The surface that this binder covered on carbonic anhydrase had two main parts: a helix near the start of the chain, where leucines lay among charged side chains, and the largely nonpolar strand at the chain's end. More charged residues ringed both.

The target sequence was: MNGEEALKRLLDGNKKYMSGTLAAKDVKKAREATKNGQHPFVTILCCSDSRVPPELVFDANVGEIFIVRNAGNCVDTLTLGSIEYGVEHLHTPLLVVLGHEKCGAVTAACQGNVCPPNIAAIMEKIKPAVDKKGNEGVEQTIVCNLDVVSNEIRRRSEIVRHLEKEKKLKVVEMKYYFEDGRVEIIA

The starting design, a minibinder of 63 residues, was: QDELTDAELAQILLRARQRRRERLGDDYDRYAAAGDDDDDNYGIYSNDVFYDRIIARLLGIPQ

Modelled complex:
């Protein structure tokens, strides 16, 4: 499966999610089939927001998505190691940076909230997007943060840059919407 | 049919390009001119060539 095929598979799944026609899944069979190894078709960096469950949003079964997840879909050394594991070790042809509307982490960063030290570290990761687009609003900052995150991944990971240059990987940006369940391709 | 048709997928990609153009404004043409073969221009505008190739194939336009 190449990056184009992986992208279509995600968008097909999202169409089913939006229409309430998710495929029936034999979870026991899928669990048994993957007990000795995983072969996901995509790596997704997304927010930990409980309303953004990638397997439901994209109609995916056990073992199909390699998920990297934290509050605000941010990058640090551990998340970068997980991303590289997915795209290089597991050979996923697609990396999705998935943001979502009304992201609480981006909202808090835009408001300048005083946070305890570990939450404040999340705010620091979002700050470049706030500096660029915070005055335009939270939703514009959410979109800007997808670019910030994708650029940080490329800047910090020679592995990602090499895979993209060899056309073994595509990095795309998406935004999920609560109103209708759609994902939008941002970049 | 629950899967996207070629026409539906092409329309999703075309709308996404239009929204990127609106978001980037004056900057869009600079990013689009860089193309996806430019090693120094990863990110939003390098992907437009990827999407445009998909669109062209889905619509039967010679590449």
């Amino acid at each position: 499966m190449n990056g184009e095929e992986a992208l279509k598979r995600l968008l097909d799944g999202n169409k089913k999610y939006m229409s309430g026609t998710l495929a029936a899944k034999d979870v026991k069979k899928a669990r048994e089939a993957t007990k000795n190894g995983q072969h996901p078709f995509v790596t997704i960096l997304c927010c930990s927001d409980s309303r953004v469950p990638p397997e439901l949003v994209f109609d995916a079964n056990v073992g199909e998505i390699f998920i990297v997840r934290n509050a605000g879909n941010c990058v640090d050394t551990l998340t970068l190691g997980s991303i590289e594991y997915g795209v290089e070790h597991l050979h996923t042809p697609l990396l999705v940076v998935l943001g979502h509307e009304k992201c609480g982490a981006v909202t808090a960063a835009c408001q300048g909230n005083v946070c305890p030290p570990n939450i404040a570290a999340i705010m620091e990761k979002i700050k470049p997007a706030v500096d660029k687009k915070g005055n335009e609003g939270v939703e514009q900052t959410i979109v800007c943060n997808l670019d910030v995150v994708s650029n940080e991944i490329r800047r910090r990971s020679e592995i990602v840059r090499h895979l993209e240059k060899e056309k073994k990987l595509k990095v795309v940006e998406m935004k999920y919407y609560f109103e209708d369940g759609r994902v939008e391709i941002i970049a | 049919q629950d899967e996207l048709t070629d026409a539906e997928l092409a329309q999703i990609l075309l709308r996404a390009r239009q929204r990127r153009r609106e978001r980037l404004g004056d900057d869009y043409d600079r990013y689009a001119a860089a193309g996806d073969d430019d090693d120094d221009n990863y990110g939003i505008y390098s992907n437009d060539v990827f999407y445009d190739r998909i669109i062209a194939r889905l619509l039967g336009i010679p590449q």

The binder laid its opening loop along the target's helix, while its first and third helices each touched both that helix and the terminal strand. Every structure and every shift in binding came from computation, with nothing measured at the bench. Each mutant was built from the best design so far, the incumbent, and judged against it.

The first mutant changed Asp2 to Ser in the binder's opening loop, and predicted binding stayed about level. Aspartate had rested against target Lys16, whereas serine only grazed target Lys15 and Lys16, and binder Glu3 picked up a salt bridge to target Lys8. The aspartate seemed dispensable, but the starting design remained the incumbent.

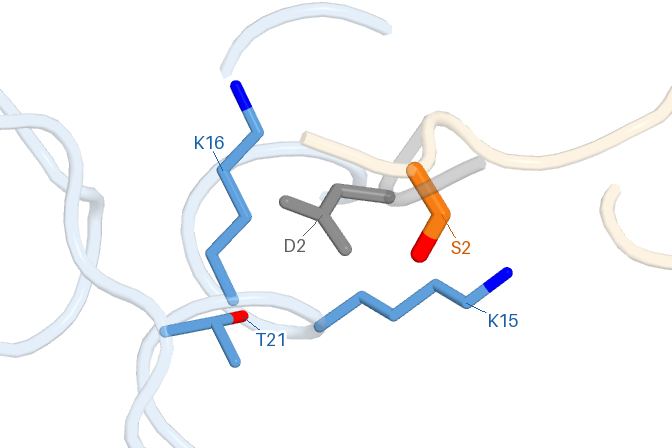
Binder Asp2 to Ser, with the old side chain in gray, the new one in orange, and target Lys15, Lys16 and Thr21 in blue. Each close-up shows one of several predicted models, with close polar atoms joined by dashes; the text counts only contacts that most of the models share.

Next came Arg23 to Tyr in the first helix, with Asn47 to Gln and Ile54 to Arg in the third. The modelled interface deteriorated sharply. Arg23 had formed a salt bridge with target Asp147, Asn47 had hydrogen-bonded to the backbone of target Val171, and Ile54 had leaned on target Glu4. The mutant could not be placed reliably, so its contacts were unknown, and no one substitution could be blamed.

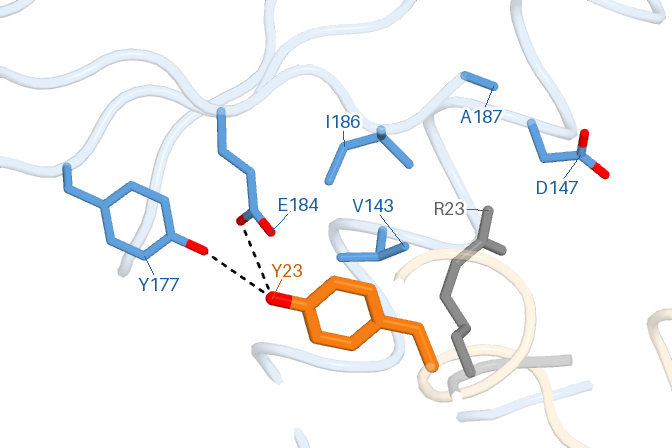
Binder Arg23 to Tyr, with target residues including Val143, Asp147 and Ile186.

Leu4 to Ala in the opening loop, together with Ser46 to Asp and Arg57 to Lys in the third helix, was predicted to diminish binding greatly. Leu4 had nestled against target Leu11, Asp12 and Lys15, Ser46 had brushed target Lys170, and Arg57 had paired with target Glu4. Shrinking the leucine plausibly removed useful packing, but with three substitutions and no trustworthy pose, that remained a guess.

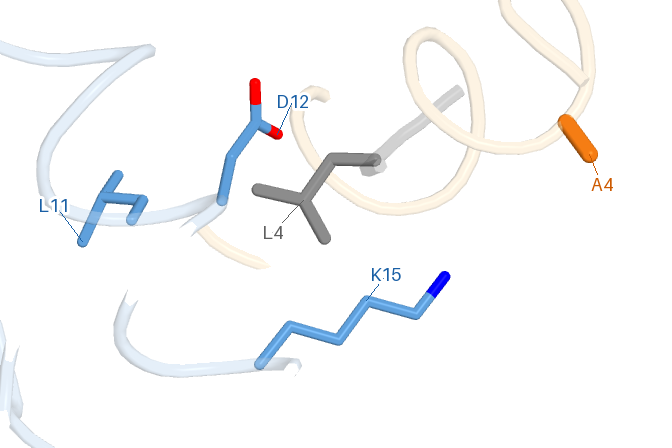
Binder Leu4 to Ala, laid onto the earlier design's pose, beside target Leu11, Asp12 and Lys15.

With Leu9 to Asp alone, in the first helix, the modelled interface deteriorated severely. Leucine had packed against target Lys8. Aspartate formed salt bridges with target Lys8 and Lys15, but also sat near the negative charge of target Asp12, and binder Glu3 lost its contacts. The new bridges apparently could not pay for the repulsion, the lost packing and the cost of stripping water from a carboxylate.

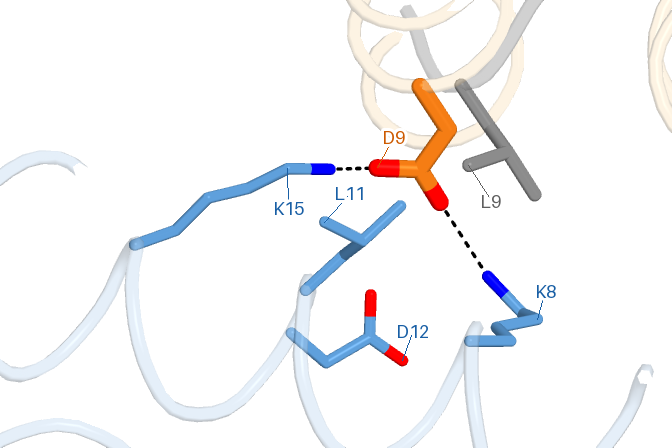
Binder Leu9 to Asp among target Lys8, Leu11, Asp12 and Lys15.

With Leu9 to Phe and Arg20 to Met, both in the first helix, the modelled interface improved. Phenylalanine kept the contact with target Lys8 and reached target Leu11, while methionine touched target Ala187, where arginine had touched both Ile186 and Ala187. Elsewhere, binder Leu4 and Ile12 gained packing, and binder Tyr42 and Tyr51 lost some. Both new side chains offered nonpolar surface to nonpolar neighbours, so either could have helped. This mutant became the incumbent.

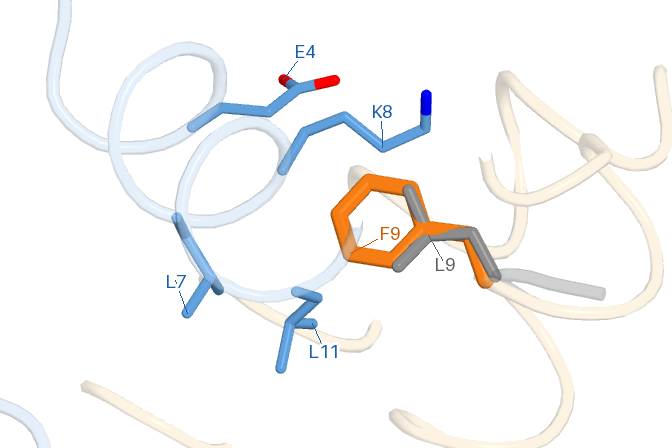
Binder Leu9 to Phe, facing target Glu4, Leu7, Lys8 and Leu11.

Changing Glu8 to Ile, also in the first helix, was predicted to diminish binding drastically. Glutamate had made a salt bridge with target Lys15, which isoleucine could not supply. No dependable pose emerged, but because the substitution stood alone, it suggested that this charge pair mattered.

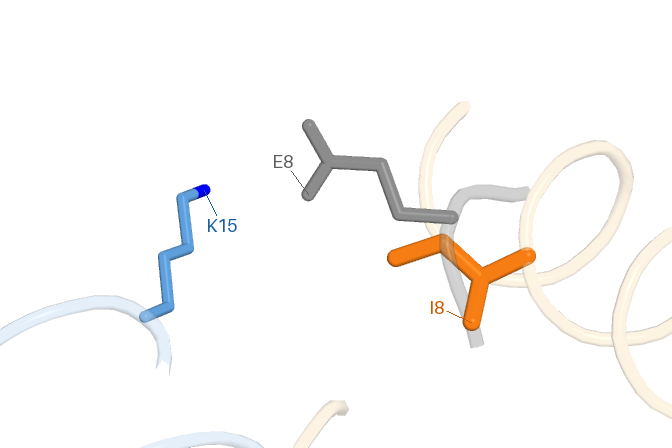
Binder Glu8 to Ile, superimposed on the earlier design's pose, with target Lys15.

The next mutant combined Phe9 to Tyr with Tyr51 to Ile in the third helix, and its modelled interface deteriorated. Tyr9 still lay against target Lys8 and Leu11. Tyr51, however, had covered target Ile185 and Ala187 and hydrogen-bonded to the latter's backbone, whereas isoleucine scarcely reached Ile185. Binder Ile12 also lost that residue. Position 51 looked the likelier cause, though it was not tested separately.

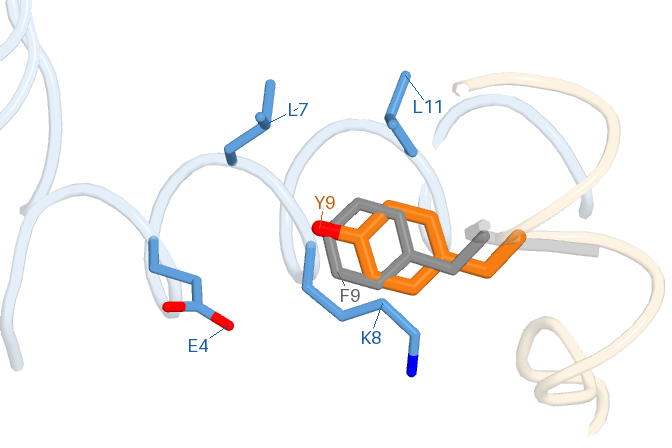
Binder Phe9 to Tyr, alongside target Glu4, Leu7, Lys8 and Leu11.

Three substitutions in the third helix followed: Gly43 to Tyr, Tyr51 to Leu and Arg57 to Tyr. Together they were predicted to diminish binding steeply. Where glycine had made little contact, Tyr43 settled against target Asn151 and Arg154. But positions 51 and 57 both let go of the target, giving up a hold on its terminal strand and the salt bridge to its Glu4. The added packing seemed a poor exchange.

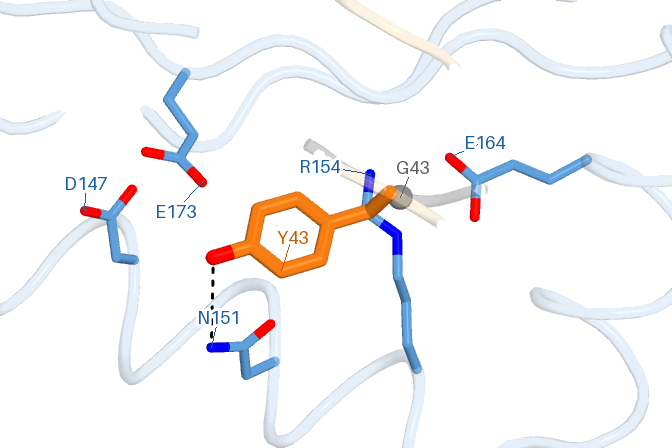
Binder Gly43 to Tyr, with target residues including Asn151, Arg154 and Glu164.

When Glu8 to Thr was paired with Ile44 to Thr in the third helix, the modelled interface deteriorated badly. Thr8 had no lasting contact to replace the bridge to target Lys15, and position 44 traded packing against target Ala187 for a hydrogen bond to target Asp147. This fitted a need for Glu8, although the second substitution may have contributed.

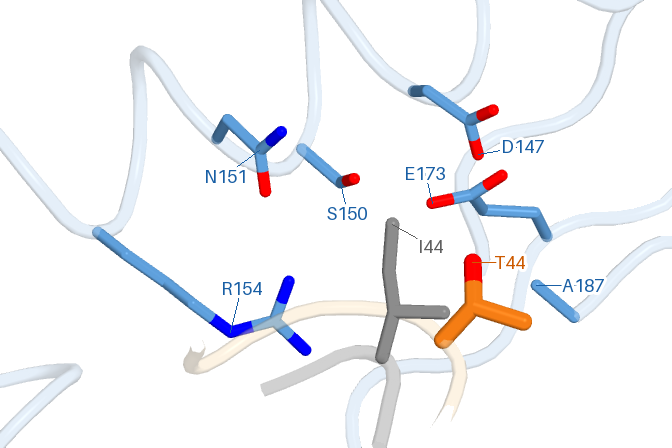
Binder Ile44 to Thr, with target residues including Asp147, Asn151 and Ala187.

Asn47 to His and Arg57 to Leu, both in the third helix, were predicted to diminish binding by a wide margin. In the incumbent, the small amide of Asn47 had hydrogen-bonded to target Lys170 and to the backbone of target Val171 and Ala187, while Arg57 had bridged to target Glu4. Leucine had no charge to offer, and histidine may have fitted that network poorly, but the pose was too uncertain to tell.

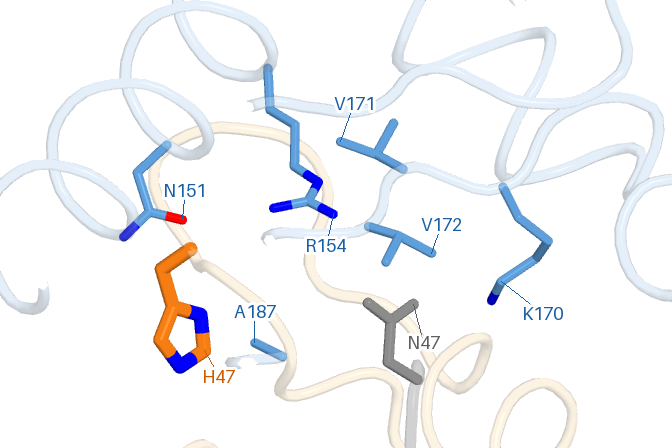
Binder Asn47 to His, laid onto the earlier design's pose, near target Lys170, Val171 and Ala187.

One residue away, Ser46 to Gln left the modelled interface about as good as before. Serine's hydrogen bond to target Lys170 disappeared and glutamine found no stable partner, so that bond was probably worth little. The incumbent kept its serine.

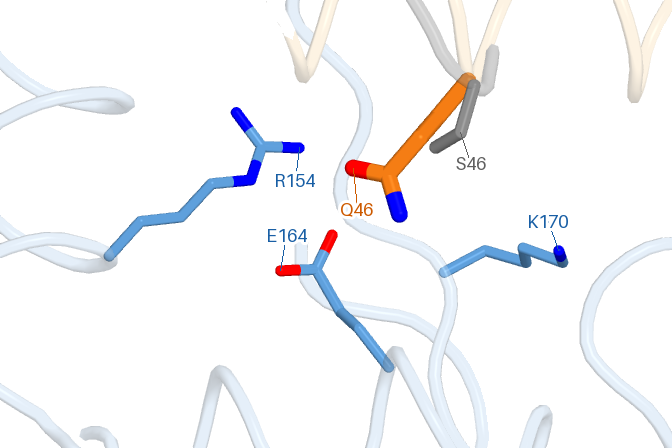
Binder Ser46 to Gln, with target Arg154, Glu164 and Lys170.

Back in the opening loop, Glu3 to Ser made no real difference to predicted binding and was not kept. Serine preserved the backbone hydrogen bond to target Lys15 while shedding both the packing and the charge repulsion with target Asp12, effects that may have cancelled. Binder Leu4 also stopped packing against target Lys8, at no evident cost.

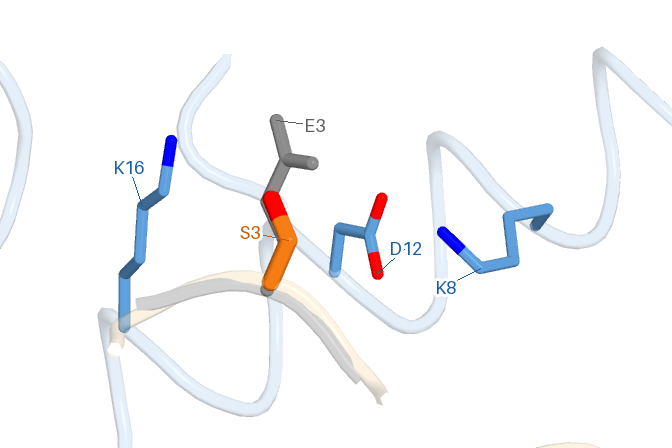
Binder Glu3 to Ser, near target Lys8, Asp12 and Lys16.

Phe50 to Arg, in the third helix, made the modelled interface deteriorate. The ring had lain against target Glu4 and Lys170, but arginine held on to neither, despite carrying the opposite charge to Glu4. Binder Asn47 also lost its hydrogen bond to target Val171 and its packing against Ala187, and a new salt bridge from binder Asp39 to target Lys165 did not compensate. The site appeared to favor a ring against the carbon stems of those charged side chains.

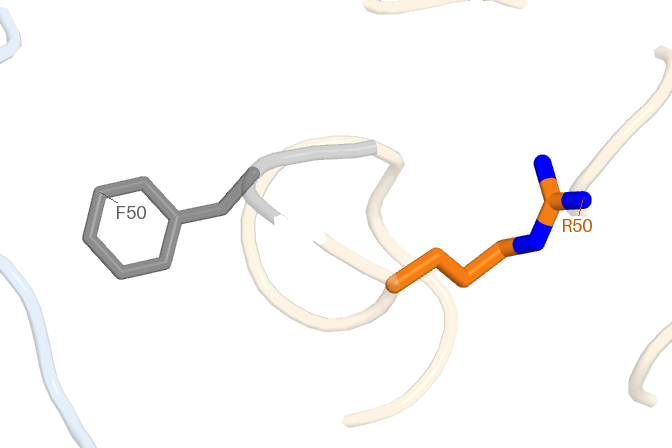
Binder Phe50 to Arg, with the old binder laid onto the new pose and no target residue near enough to draw.

Asp40 to Glu, in the loop before the third helix, arrived with Ser46 to Gln and Asp48 to Val within that helix. The combination was predicted to boost binding. Glu40 just reached target Lys132 and Asn151, where aspartate had made no steady contact. Gln46 merely skimmed target Lys170, position 48 had no stable partner before or after, and binder Ile12 and Arg23 lost some packing. These contacts did not explain the gain, but all three substitutions passed into the new incumbent.

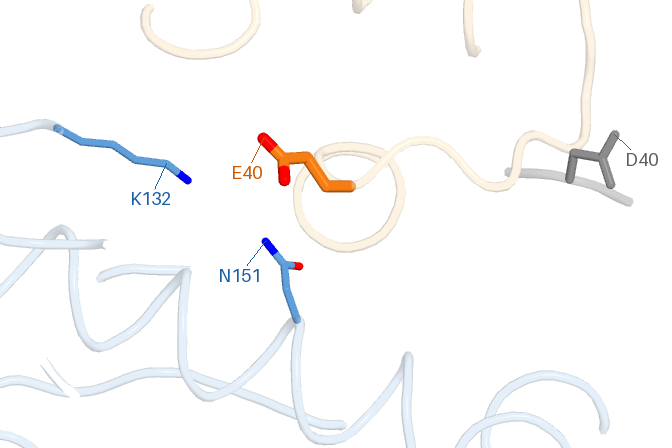
Binder Asp40 to Glu, with the old binder laid onto the new pose, beside target Lys132 and Asn151.

Then came Glu3 to Thr in the opening loop, with Phe50 to Ala and Ile54 to Val in the third helix, and the modelled interface deteriorated. Thr3 retained contact with target Asp12 and Lys15, and Val54 still met target Glu4. Ala50, though, lost Glu4 and hardly touched target Lys170, making the missing ring the most plausible cause.

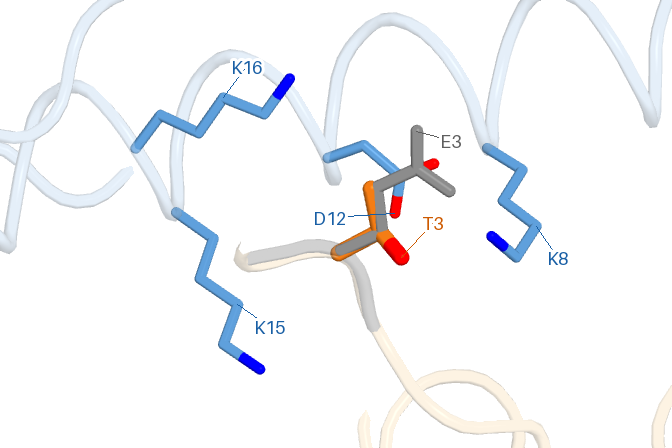
Binder Glu3 to Thr, with target Lys8, Asp12, Lys15 and Lys16.

On its own, Phe50 to Trp was predicted to boost binding. The larger ring system kept target Glu4 and Lys170 and extended to target Gly3, Leu7 and Val172. It seemed to fill more of the nonpolar patch between the target's helix and a neighbouring strand, consistent with the poorer results of mutants carrying arginine or alanine here. Trp50 joined the incumbent.

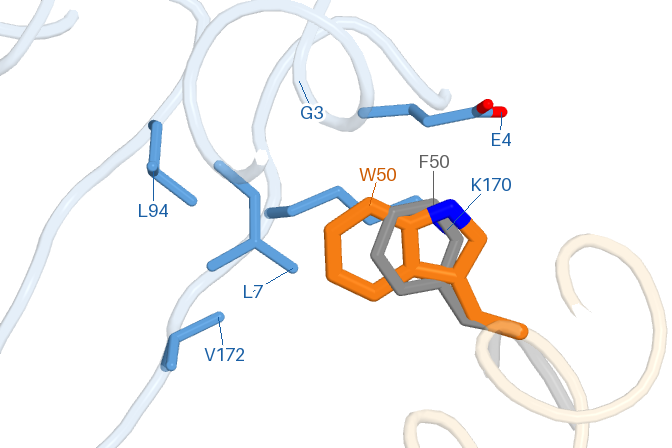
Binder Phe50 to Trp amid target Gly3, Glu4, Leu7, Leu94, Lys170 and Val172.

With Glu8 to Ile and Tyr51 to Trp, the modelled interface deteriorated sharply. Ile8 gave up the salt bridge to target Lys15, and Trp51 still covered target Ile185 and Ala187 but lacked tyrosine's hydrogen bond. Some packing was gained along the target's helix, while the losses included a salt bridge that binder Glu40 had by then formed with target Lys132. Since Ile8 alone had already been very damaging, the tryptophan's own effect remained unknown.

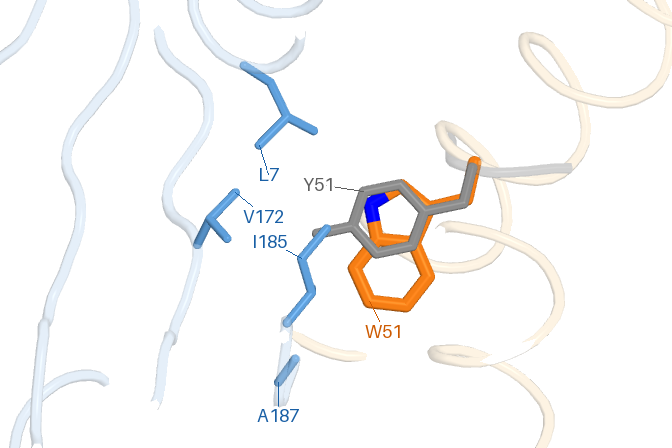
Binder Tyr51 to Trp, with target Leu7, Val172, Ile185 and Ala187.

The best design overall therefore carried Leu9 to Phe, Arg20 to Met, Asp40 to Glu, Ser46 to Gln, Asp48 to Val and Phe50 to Trp. Its pose was modelled with confidence, and its predicted binding was far better than that of the starting design.

Its sequence was: QDELTDAEFAQILLRARQRMRERLGDDYDRYAAAGDDDDENYGIYQNVVWYDRIIARLLGIPQ

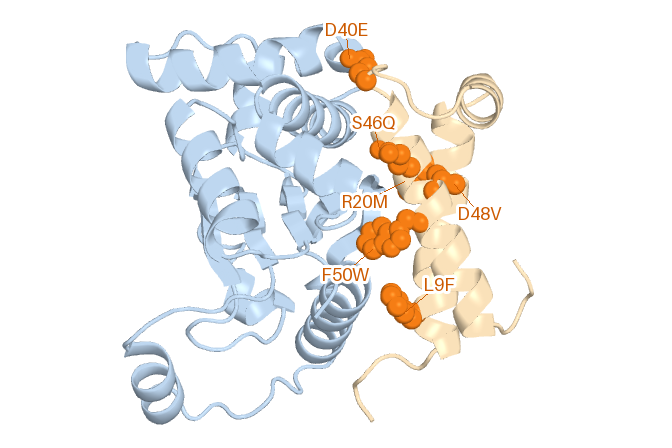
The whole final complex, with the target in pale blue, the binder in pale orange and the side chains that differ from the start as orange spheres.

So what did this target want from a binder? The predictions favored large nonpolar side chains against its helix. The clearest case was tryptophan at binder position 50, reaching target Leu7 and Val172. Phenylalanine at position 9, over target Lys8 and Leu11, shared its credit with methionine at position 20. Around that packing, the predictions favored keeping particular polar contacts, above all binder Glu8 paired with target Lys15. Evidence from combined substitutions also supported binder Tyr51 and Asn47, hydrogen-bonded to the backbone of the target's strands, and binder Arg57 opposite target Glu4. Binder positions 2, 3 and 46 tolerated the polar replacements tried on their own.

The predictions argued against aspartate at position 9, arginine or a very small side chain at position 50, losing the acid at position 8 and, less certainly, aliphatic replacements for Tyr51. On this surface, a nearby opposite charge was not reason enough to give up nonpolar packing.